Antibody variants against ribosomal protein uL18

The target is large ribosomal subunit protein uL18 from Acholeplasma laidlawii: MINKKSSNETRQKRHLRIRKHVIGTPDRPRLNVFRSNTAIYVQIINDETHNTLTSANTKELKVGANIEGAAALGKAVAEQALKLGITKVVFDRGGYLYHGRIKALADAARAAGLEF

The starting antibody Fv, with its heavy chain (HC) and light chain (LC) each numbered sequentially: VH: EVQLQQSGPELEKPGASVKISCKASGYTFTKFLVNWVKQSNGKSLEWIGNILPLTGLISYNQKFKGRATLTVDKSSSTAYMQLKSLTSEDSAVYYCARIKRGYLGMAYWGQGTTLTVSS VL: DIQMTQSPASLSASVGETVTITCRASKNINKELAWYQQKQGKSPQLLVYNADKLAEGVPSRFSGSGSGTQFSLKINSLQPEDFGSYYCQHSSIDTGTFGGGTKLEIK

Predicted structure:
Amino acid sequence: MINKKSSNETRQKRHLRIRKHVIGTPDRPRLNVFRSNTAIYVQIINDETHNTLTSANTKELKVGANIEGAAALGKAVAEQALKLGITKVVFDRGGYLYHGRIKALADAARAAGLEF
Amino acid sequence: EVQLQQSGPELEKPGASVKISCKASGYTFTKFLVNWVKQSNGKSLEWIGNILPLTGLISYNQKFKGRATLTVDKSSSTAYMQLKSLTSEDSAVYYCARIKRGYLGMAYWGQGTTLTVSS
Amino acid sequence: DIQMTQSPASLSASVGETVTITCRASKNINKELAWYQQKQGKSPQLLVYNADKLAEGVPSRFSGSGSGTQFSLKINSLQPEDFGSYYCQHSSIDTGTFGGGTKLEIK
Repeated sequence: MINKKSSNETRQKRHLRIRKHVIGTPDRPRLNVFRSNTAIYVQIINDETHNTLTSANTKELKVGANIEGAAALGKAVAEQALKLGITKVVFDRGGYLYHGRIKALADAARAAGLEF
Repeated sequence: EVQLQQSGPELEKPGASVKISCKASGYTFTKFLVNWVKQSNGKSLEWIGNILPLTGLISYNQKFKGRATLTVDKSSSTAYMQLKSLTSEDSAVYYCARIKRGYLGMAYWGQGTTLTVSS
Repeated sequence: DIQMTQSPASLSASVGETVTITCRASKNINKELAWYQQKQGKSPQLLVYNADKLAEGVPSRFSGSGSGTQFSLKINSLQPEDFGSYYCQHSSIDTGTFGGGTKLEIK
């Protein structure tokens, strides 16, 4: 019998461990990333009030869930955050490894002016 | 404390241009959108547009696009709204306003600048 | 663009009464709605942001509610200082459409 966990279940376990130590505040909210099969989603969250301050995804931007789309998403959410007066975030990579699309998203968000 | 101090009343002729200023203090000017709002007849509020001083990104209400120009001077923490080709319909009180951090409600308002356009 | 329909346009009420002002968006705006109070000769002042959160210093007799397309501002036990004009606004990054306003007058 082969007992294999789905990649999403493994990611969720990593994300739970990260969440124990990554907490967004009003002054430095949490930039959270999630990937589905067809899209990448980001949210900026105030964990003290449990409010999503802004969000974006690759489907709304009409871009692919690839490296180029992730960069576009990172830029878009950073610009939305800056318009809300948010310049500093705590990056929550959502239990994903920091490379590929996640890195491209983060690099673009930094290039657009977010600090993390 | 956050303060937005606007320039004084303006009297102009039709066809002219006017530039209204909004000097900010008590916060990091570059971090927040500056919104501009027109109030006609003491009643109707119309959003003109906003500008993010940090990046220079601007959004306009389509009604004002081509006639309104939003700019900033970061060194003096001052935002500007210019209207050209004035008509009597531009006679109004103009406000600048800043958002509450993390939310888009305009928590801080200038005192208003009255523009009168008459022949 | 999104239209904001505010009603009623005017309202007469007595001190101590409870009033409700409504605002309807032409499409779903989630909770991207703010309420403002404006007294004659003064700048507007933020009452409610994000549909149901009171701005700092606003008395608890004010409450906002709603999501999507239907929103309300409720004022319990009216005080003399509550008379004036009220505006809803679709508060968005790229737009800022206001409702037509409600003038609240003493009966």

Every structure and outcome here is a computer prediction, untested by experiment.

1. In silico, changing HC leucine 54 to arginine and HC lysine 100 to glutamate should lower affinity for the target. In the starting design, our first reference, HC Leu54 in CDR-H2 rests against Leu82 on a target helix, while HC Lys100 in CDR-H3 only grazes target Leu84. The variant has no reliable pose. A charge may be a poor neighbor for Leu82, but the reversal at HC 100 could matter just as much.

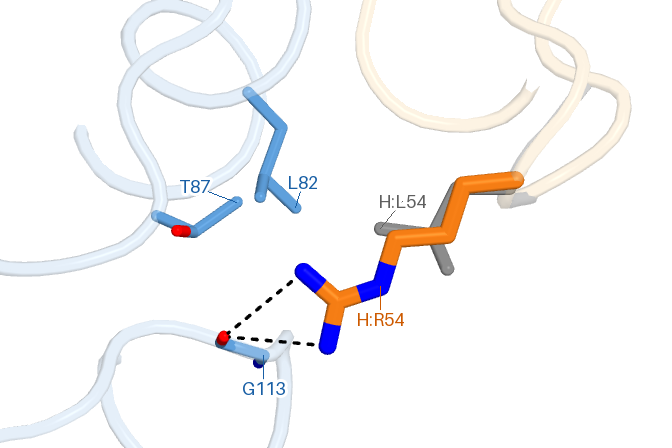
HC leucine 54 to arginine near target Leu82, Thr87 and Gly113, with the old side chain gray, the new one orange and the target's residues blue. Dashes in these pictures mark polar contacts in a single prediction; only those that persist from model to model count as bonds in the text.

2. The model suggests that changing HC leucine 54 to tryptophan and LC isoleucine 93 to serine leaves affinity lower than before. LC Ile93, in CDR-L3, lies against target Gln80 and Lys83, whose side chains offer carbon surface behind their polar tips. Serine may be too small to cover it, or tryptophan too bulky beside target Leu82. With no dependable pose, we cannot tell.

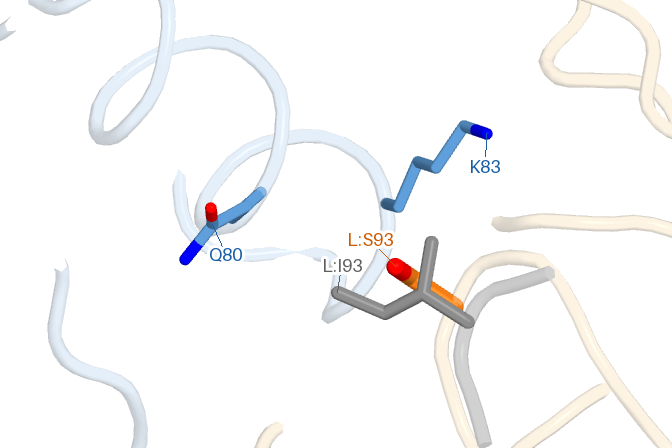
LC isoleucine 93 to serine, with target Gln80 and Lys83.

3. Changing HC leucine 33 to glutamate, LC lysine 53 to asparagine and LC isoleucine 93 to asparagine is expected to lower affinity. HC Leu33, in CDR-H1, and LC Ile93 both lean on target Lys83, while LC Lys53 just brushes target Asn51. You might expect glutamate to pair with Lys83, yet no convincing pose emerges. Perhaps that lysine needs its hydrophobic neighbors more than an opposite charge.

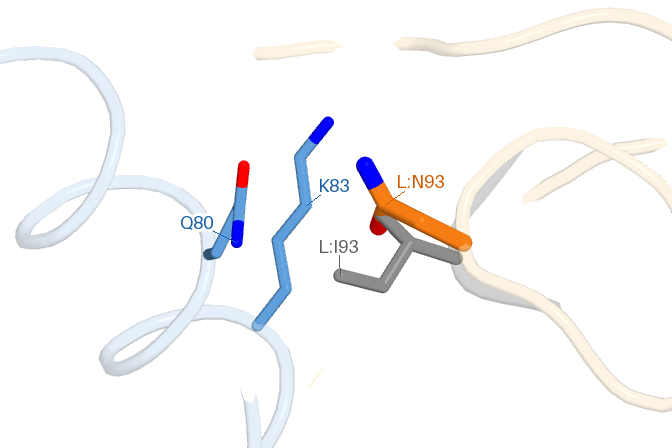
LC isoleucine 93 to asparagine near target Gln80 and Lys83, with variant and reference superimposed.

4. In silico, changing HC phenylalanine 32 to tyrosine, HC leucine 33 to glycine and HC isoleucine 99 to threonine should weaken binding. In the reference, these residues cover target Gly85, Lys83 and Leu84 respectively, where the helix runs into a loop. The model cannot place the variant with confidence. Glycine removes a side chain and threonine is smaller and more polar than isoleucine, so lost nonpolar packing is a plausible cause.

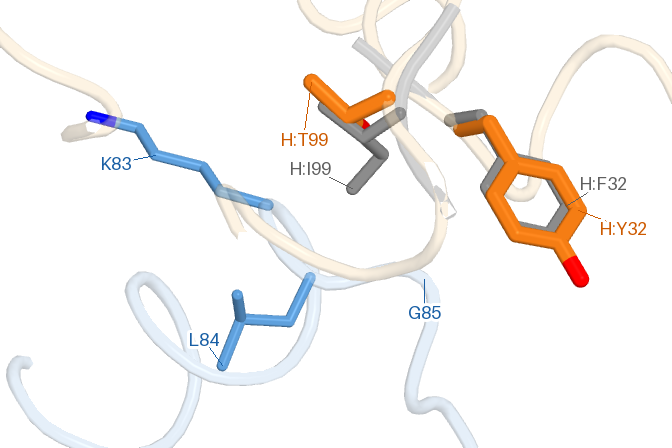
HC isoleucine 99 to threonine and phenylalanine 32 to tyrosine near target Lys83, Leu84 and Gly85, with the designs superimposed.

5. The model suggests that changing HC leucine 57 to methionine and LC isoleucine 93 to phenylalanine leaves affinity much higher than before. HC Met57, in CDR-H2, lies against target Glu79 and Lys83, as leucine did. LC Phe93 keeps target Gln80 and Lys83 and now reaches Leu84 too. A broad ring plausibly covers this helix face better, although the methionine may share the credit. This variant becomes the reference.

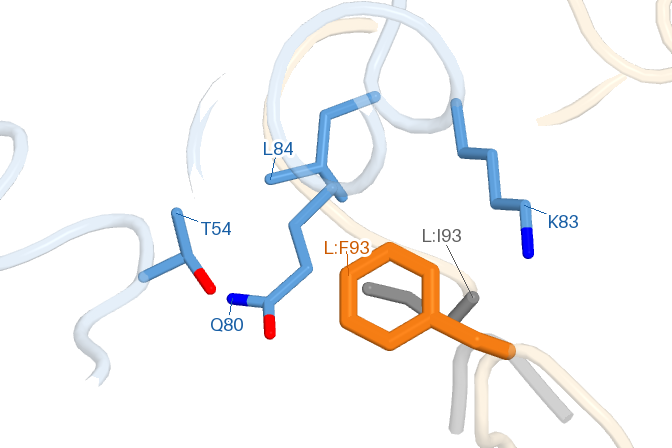
LC isoleucine 93 to phenylalanine, with target Thr54, Gln80, Lys83 and Leu84.

6. Changing HC leucine 54 to glutamine, HC arginine 101 to tyrosine and LC phenylalanine 93 to asparagine is expected to lower affinity sharply. In the reference, HC Leu54 hardly meets target Leu82, but HC Arg101 hydrogen-bonds to the backbone of target loop residues Pro26, Asp27 and Gly85. Tyrosine cannot match arginine's spread of donors, and asparagine gives up the LC ring on the helix. Either loss could explain why no credible pose remains.

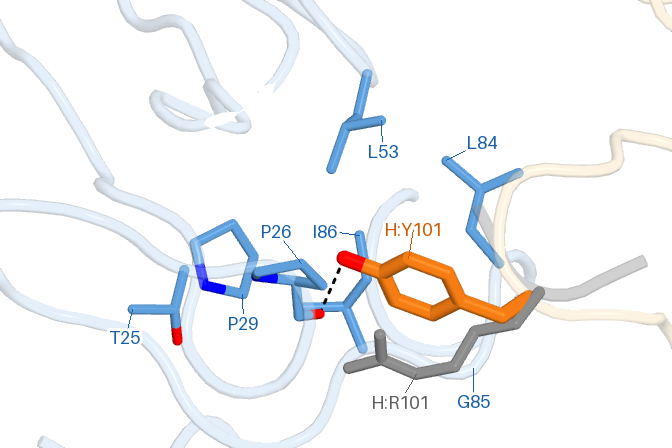
HC arginine 101 to tyrosine, with target residues including Pro26, Leu84, Gly85 and Ile86.

7. In silico, changing HC phenylalanine 32 to leucine, HC valine 34 to methionine and LC lysine 53 to asparagine should raise affinity. HC Phe32 sat against target Gly85, whereas leucine only skims Leu84 and Gly85. HC 34 has no lasting contact before or after, and LC 53 loses its faint touch on target Asn51. The contacts do not explain the gain, but all three edits go into the new reference.

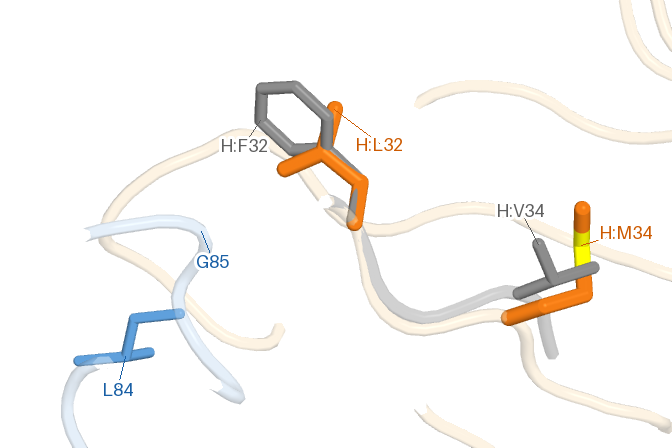
HC phenylalanine 32 to leucine and valine 34 to methionine, with target Leu84 and Gly85.

8. The model suggests that changing HC leucine 52 to tyrosine and HC tyrosine 103 to tryptophan leaves affinity lower than before. In the reference, HC Leu52 sits on target Leu82 and Lys83, while HC Tyr103 hydrogen-bonds to target Asn51 and rests on Leu53, both strand residues. The variant binds in a different pose, with HC Tyr52 against target Ala108 and Ala111 and HC Trp103 making no stable contact. The larger side chains may not fit the original arrangement in this background.

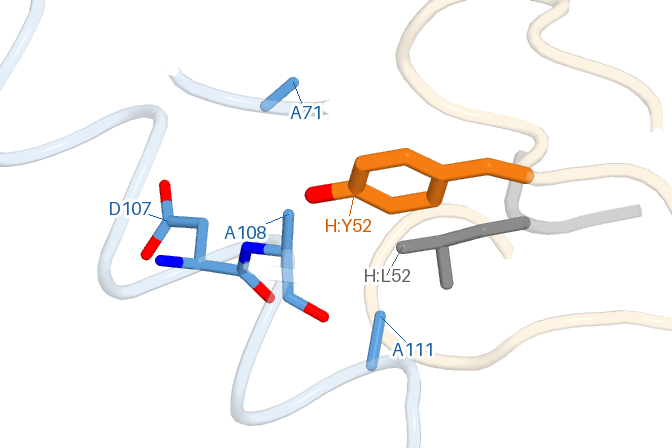
HC leucine 52 to tyrosine near target Ala71, Asp107, Ala108 and Ala111, with the designs superimposed.

9. Changing HC leucine 52 to tyrosine and HC alanine 107 to leucine is expected to reduce affinity. Again the pose shifts, and HC 52 trades target Leu82 and Lys83 for Ala108 and Ala111. HC 107 makes no regular contact in either form. Since both shifted variants share HC Tyr52, it is the likely cause, at least among these neighboring residues.

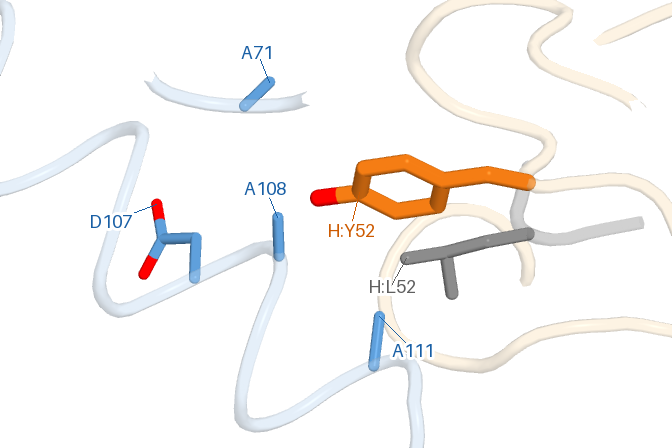
HC leucine 52 to tyrosine in an overlay of both designs, with target Ala71, Asp107, Ala108 and Ala111.

10. In silico, changing HC isoleucine 99 to threonine and HC tyrosine 103 to tryptophan should lower affinity substantially. These CDR-H3 residues hold target Leu84 on one hand and target Asn51 and Leu53 on the other, and the variant finds no trustworthy pose. Threonine puts a hydroxyl where isoleucine met a leucine, and tryptophan lacks the tyrosine hydroxyl. Both edits have appeared in weaker variants, so we cannot separate them here.

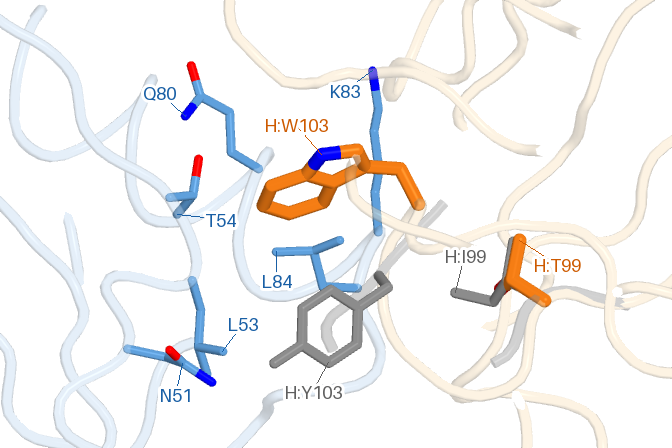
HC tyrosine 103 to tryptophan and isoleucine 99 to threonine near target Asn51, Leu53 and Leu84, with the designs superimposed.

11. The model suggests that changing HC methionine 57 to tryptophan and HC lysine 100 to methionine leaves affinity higher than before. HC Trp57 keeps target Glu79 and Lys83 and adds Leu82, so the indole may help by spanning more of the helix. HC 100 has no consistent contact either way, though removing its charge could act indirectly. We carry both edits forward as the reference.

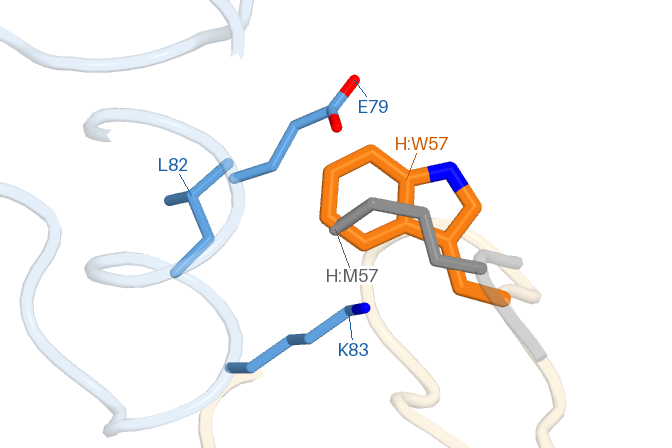
HC methionine 57 to tryptophan, with target Glu79, Leu82 and Lys83.

12. Changing HC leucine 33 to aspartate and HC tryptophan 57 to serine is expected to cut affinity severely. Both original side chains press on target Lys83, and the tryptophan also covers Glu79 and Leu82. With short, polar replacements, the model settles on no reliable pose. As in variant 3, an acid at HC 33 apparently cannot make up for lost packing around the lysine.

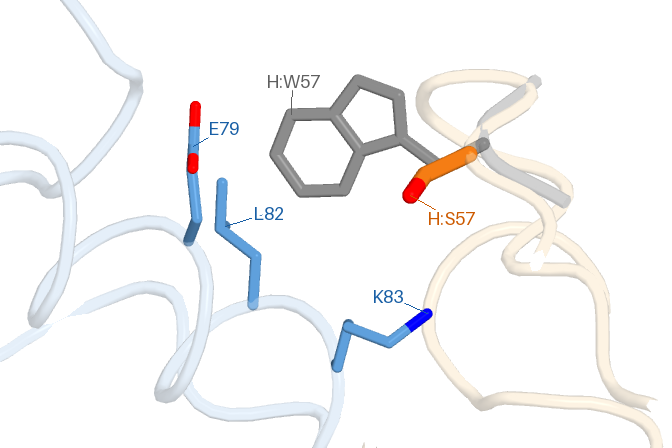
HC tryptophan 57 to serine, with target Glu79, Leu82 and Lys83.

13. In silico, changing HC leucine 52 to tyrosine, HC tyrosine 103 to tryptophan and HC glycine 105 to alanine should raise affinity. This time HC Tyr52 stays on target Leu82 and Lys83 and hydrogen-bonds to the Leu82 backbone. HC Trp103 lies against target Asn51 and Leu53, without the old hydrogen bond. CDR-H1 gains backbone-to-backbone bonds, from HC Lys31 to target Gly85 and HC Leu33 to target Lys83, and HC Leu32 settles onto Gly85. Meanwhile, HC Lys31 leaves target Thr87 and HC Trp57 leaves Leu82. Why does the pair from variant 8 fare better now? HC Ala105 has no persistent contact but may stiffen CDR-H3, and HC Trp57 and Met100 have also arrived since then. This becomes the reference.

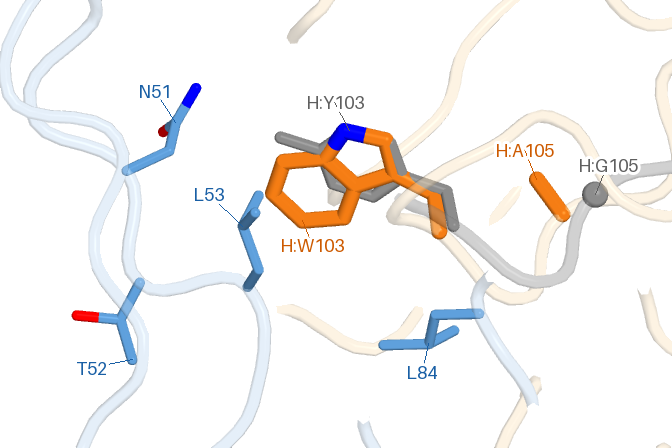
HC tyrosine 103 to tryptophan and glycine 105 to alanine, with target Asn51, Thr52, Leu53 and Leu84.

14. The model suggests that changing HC tryptophan 57 to glutamine, LC glutamate 32 to glutamine and LC glycine 96 to serine leaves affinity about where it was. HC 57 swaps packing on target Glu79 and Lys83 for a hydrogen bond to Lys83, which may be an even trade. HC Leu32 picks up target Leu84, and neither LC position holds a contact before or after. The reference stays.

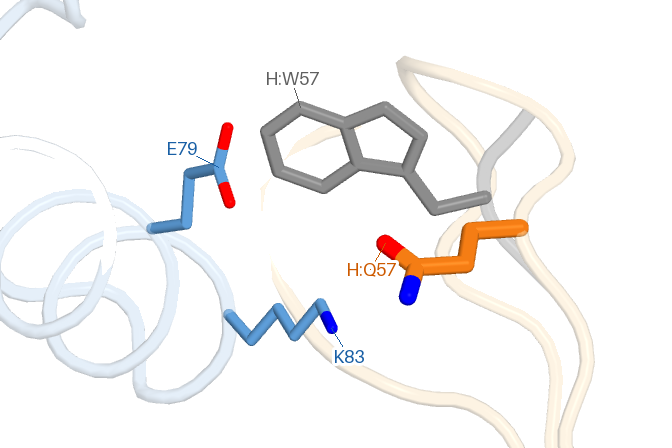
HC tryptophan 57 to glutamine, with target Glu79 and Lys83.

15. Changing HC tryptophan 57 to glutamine, HC alanine 107 to leucine and LC glutamate 32 to glutamine is expected to leave affinity essentially intact. Once more HC Gln57 hydrogen-bonds to target Lys83 in place of the ring's packing, and HC Leu32 gains target Leu84. The other edited positions form no steady contacts. HC 57 seems able to accept a polar residue that reaches the lysine, but we keep the reference.

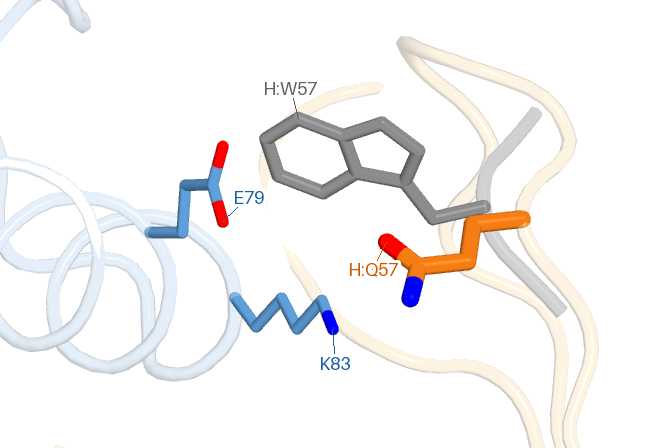
HC tryptophan 57 to glutamine, beside target Glu79 and Lys83.

16. In silico, changing HC lysine 31 to histidine, HC tyrosine 52 to phenylalanine and HC glycine 102 to phenylalanine should lower affinity. HC Phe102 keeps its backbone bond to target Leu84 and adds packing on Pro26, Leu53 and Ile86. However, HC His31 loses the backbone bond to target Gly85, HC Phe52 has no hydroxyl for the Leu82 backbone, and HC Leu32 slips off Gly85. HC Arg101 exchanges its bonds to the backbone of target Pro26 and Asp27 for a salt bridge with Asp27. The lost hydrogen bonds seem to outweigh the new contacts.

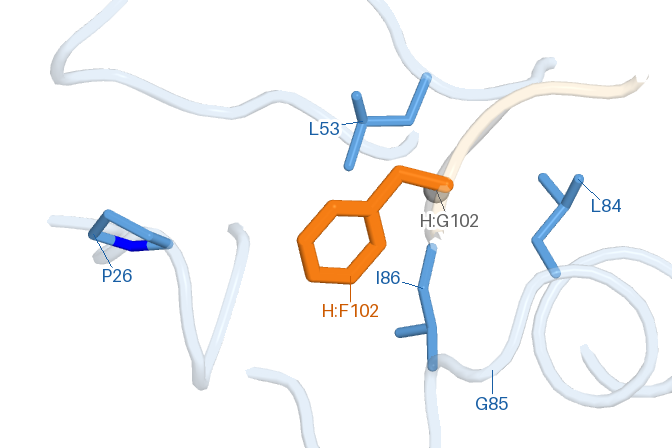
HC glycine 102 to phenylalanine, with target Pro26, Leu53, Leu84, Gly85 and Ile86.

17. The model suggests that changing HC tryptophan 57 to glutamine and HC isoleucine 99 to threonine leaves affinity far lower than before. The reference uses these residues to cover target Glu79, Lys83 and Leu84, and the variant has no dependable pose. HC Gln57 was tolerated in variants 14 and 15, albeit with other edits, whereas every variant with HC Thr99 loses its pose. That points to the isoleucine against target Leu84 as the important loss.

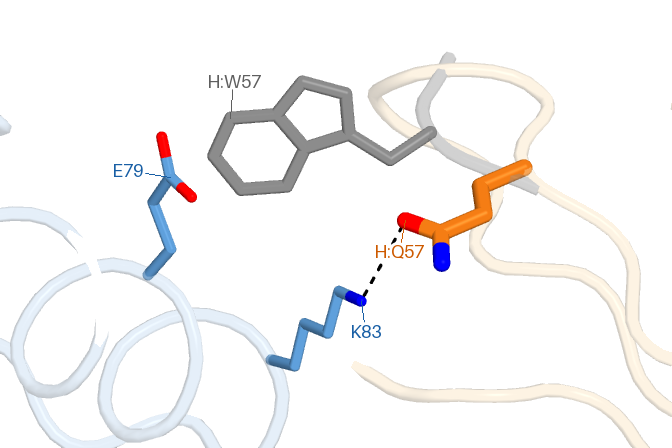
HC tryptophan 57 to glutamine, shown with target Glu79 and Lys83.

The best design overall is variant 13, which includes the edits from variants 5, 7 and 11. It has a confidently modelled interface and is predicted to bind far better than the start: VH: EVQLQQSGPELEKPGASVKISCKASGYTFTKLLMNWVKQSNGKSLEWIGNIYPLTGWISYNQKFKGRATLTVDKSSSTAYMQLKSLTSEDSAVYYCARIMRGWLAMAYWGQGTTLTVSS VL: DIQMTQSPASLSASVGETVTITCRASKNINKELAWYQQKQGKSPQLLVYNADNLAEGVPSRFSGSGSGTQFSLKINSLQPEDFGSYYCQHSSFDTGTFGGGTKLEIK

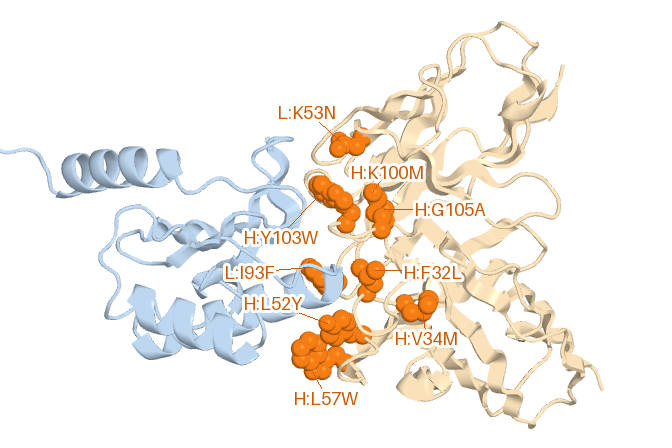
The whole final complex, with the target pale blue, the binder pale orange and side chains that differ from the start as orange spheres.

So what does this target want? The predictions favor nonpolar cover over the helix end, from target Glu79 to Leu84. That means leucine at HC 33 against Lys83, isoleucine at HC 99 and leucine at HC 104 against Leu84, and phenylalanine at LC 93 across Gln80, Lys83 and Leu84. HC 57 can either pack with tryptophan or hydrogen-bond with glutamine, while HC Trp103 covers target Asn51 and Leu53.

They also favor hydrogen bonds to the target's backbone, from the side chains of HC Arg101 and Tyr52 and the main chain of HC 31, 33 and 102. The tyrosine depends on context, since it holds this site only in the design that also has HC Trp57, Met100, Trp103 and Ala105.

With the caution that edits always came in groups, the predictions argue against acids or glycine at HC 33, threonine at HC 99, small polar residues at LC 93, and extra bulk that comes at the cost of those backbone hydrogen bonds.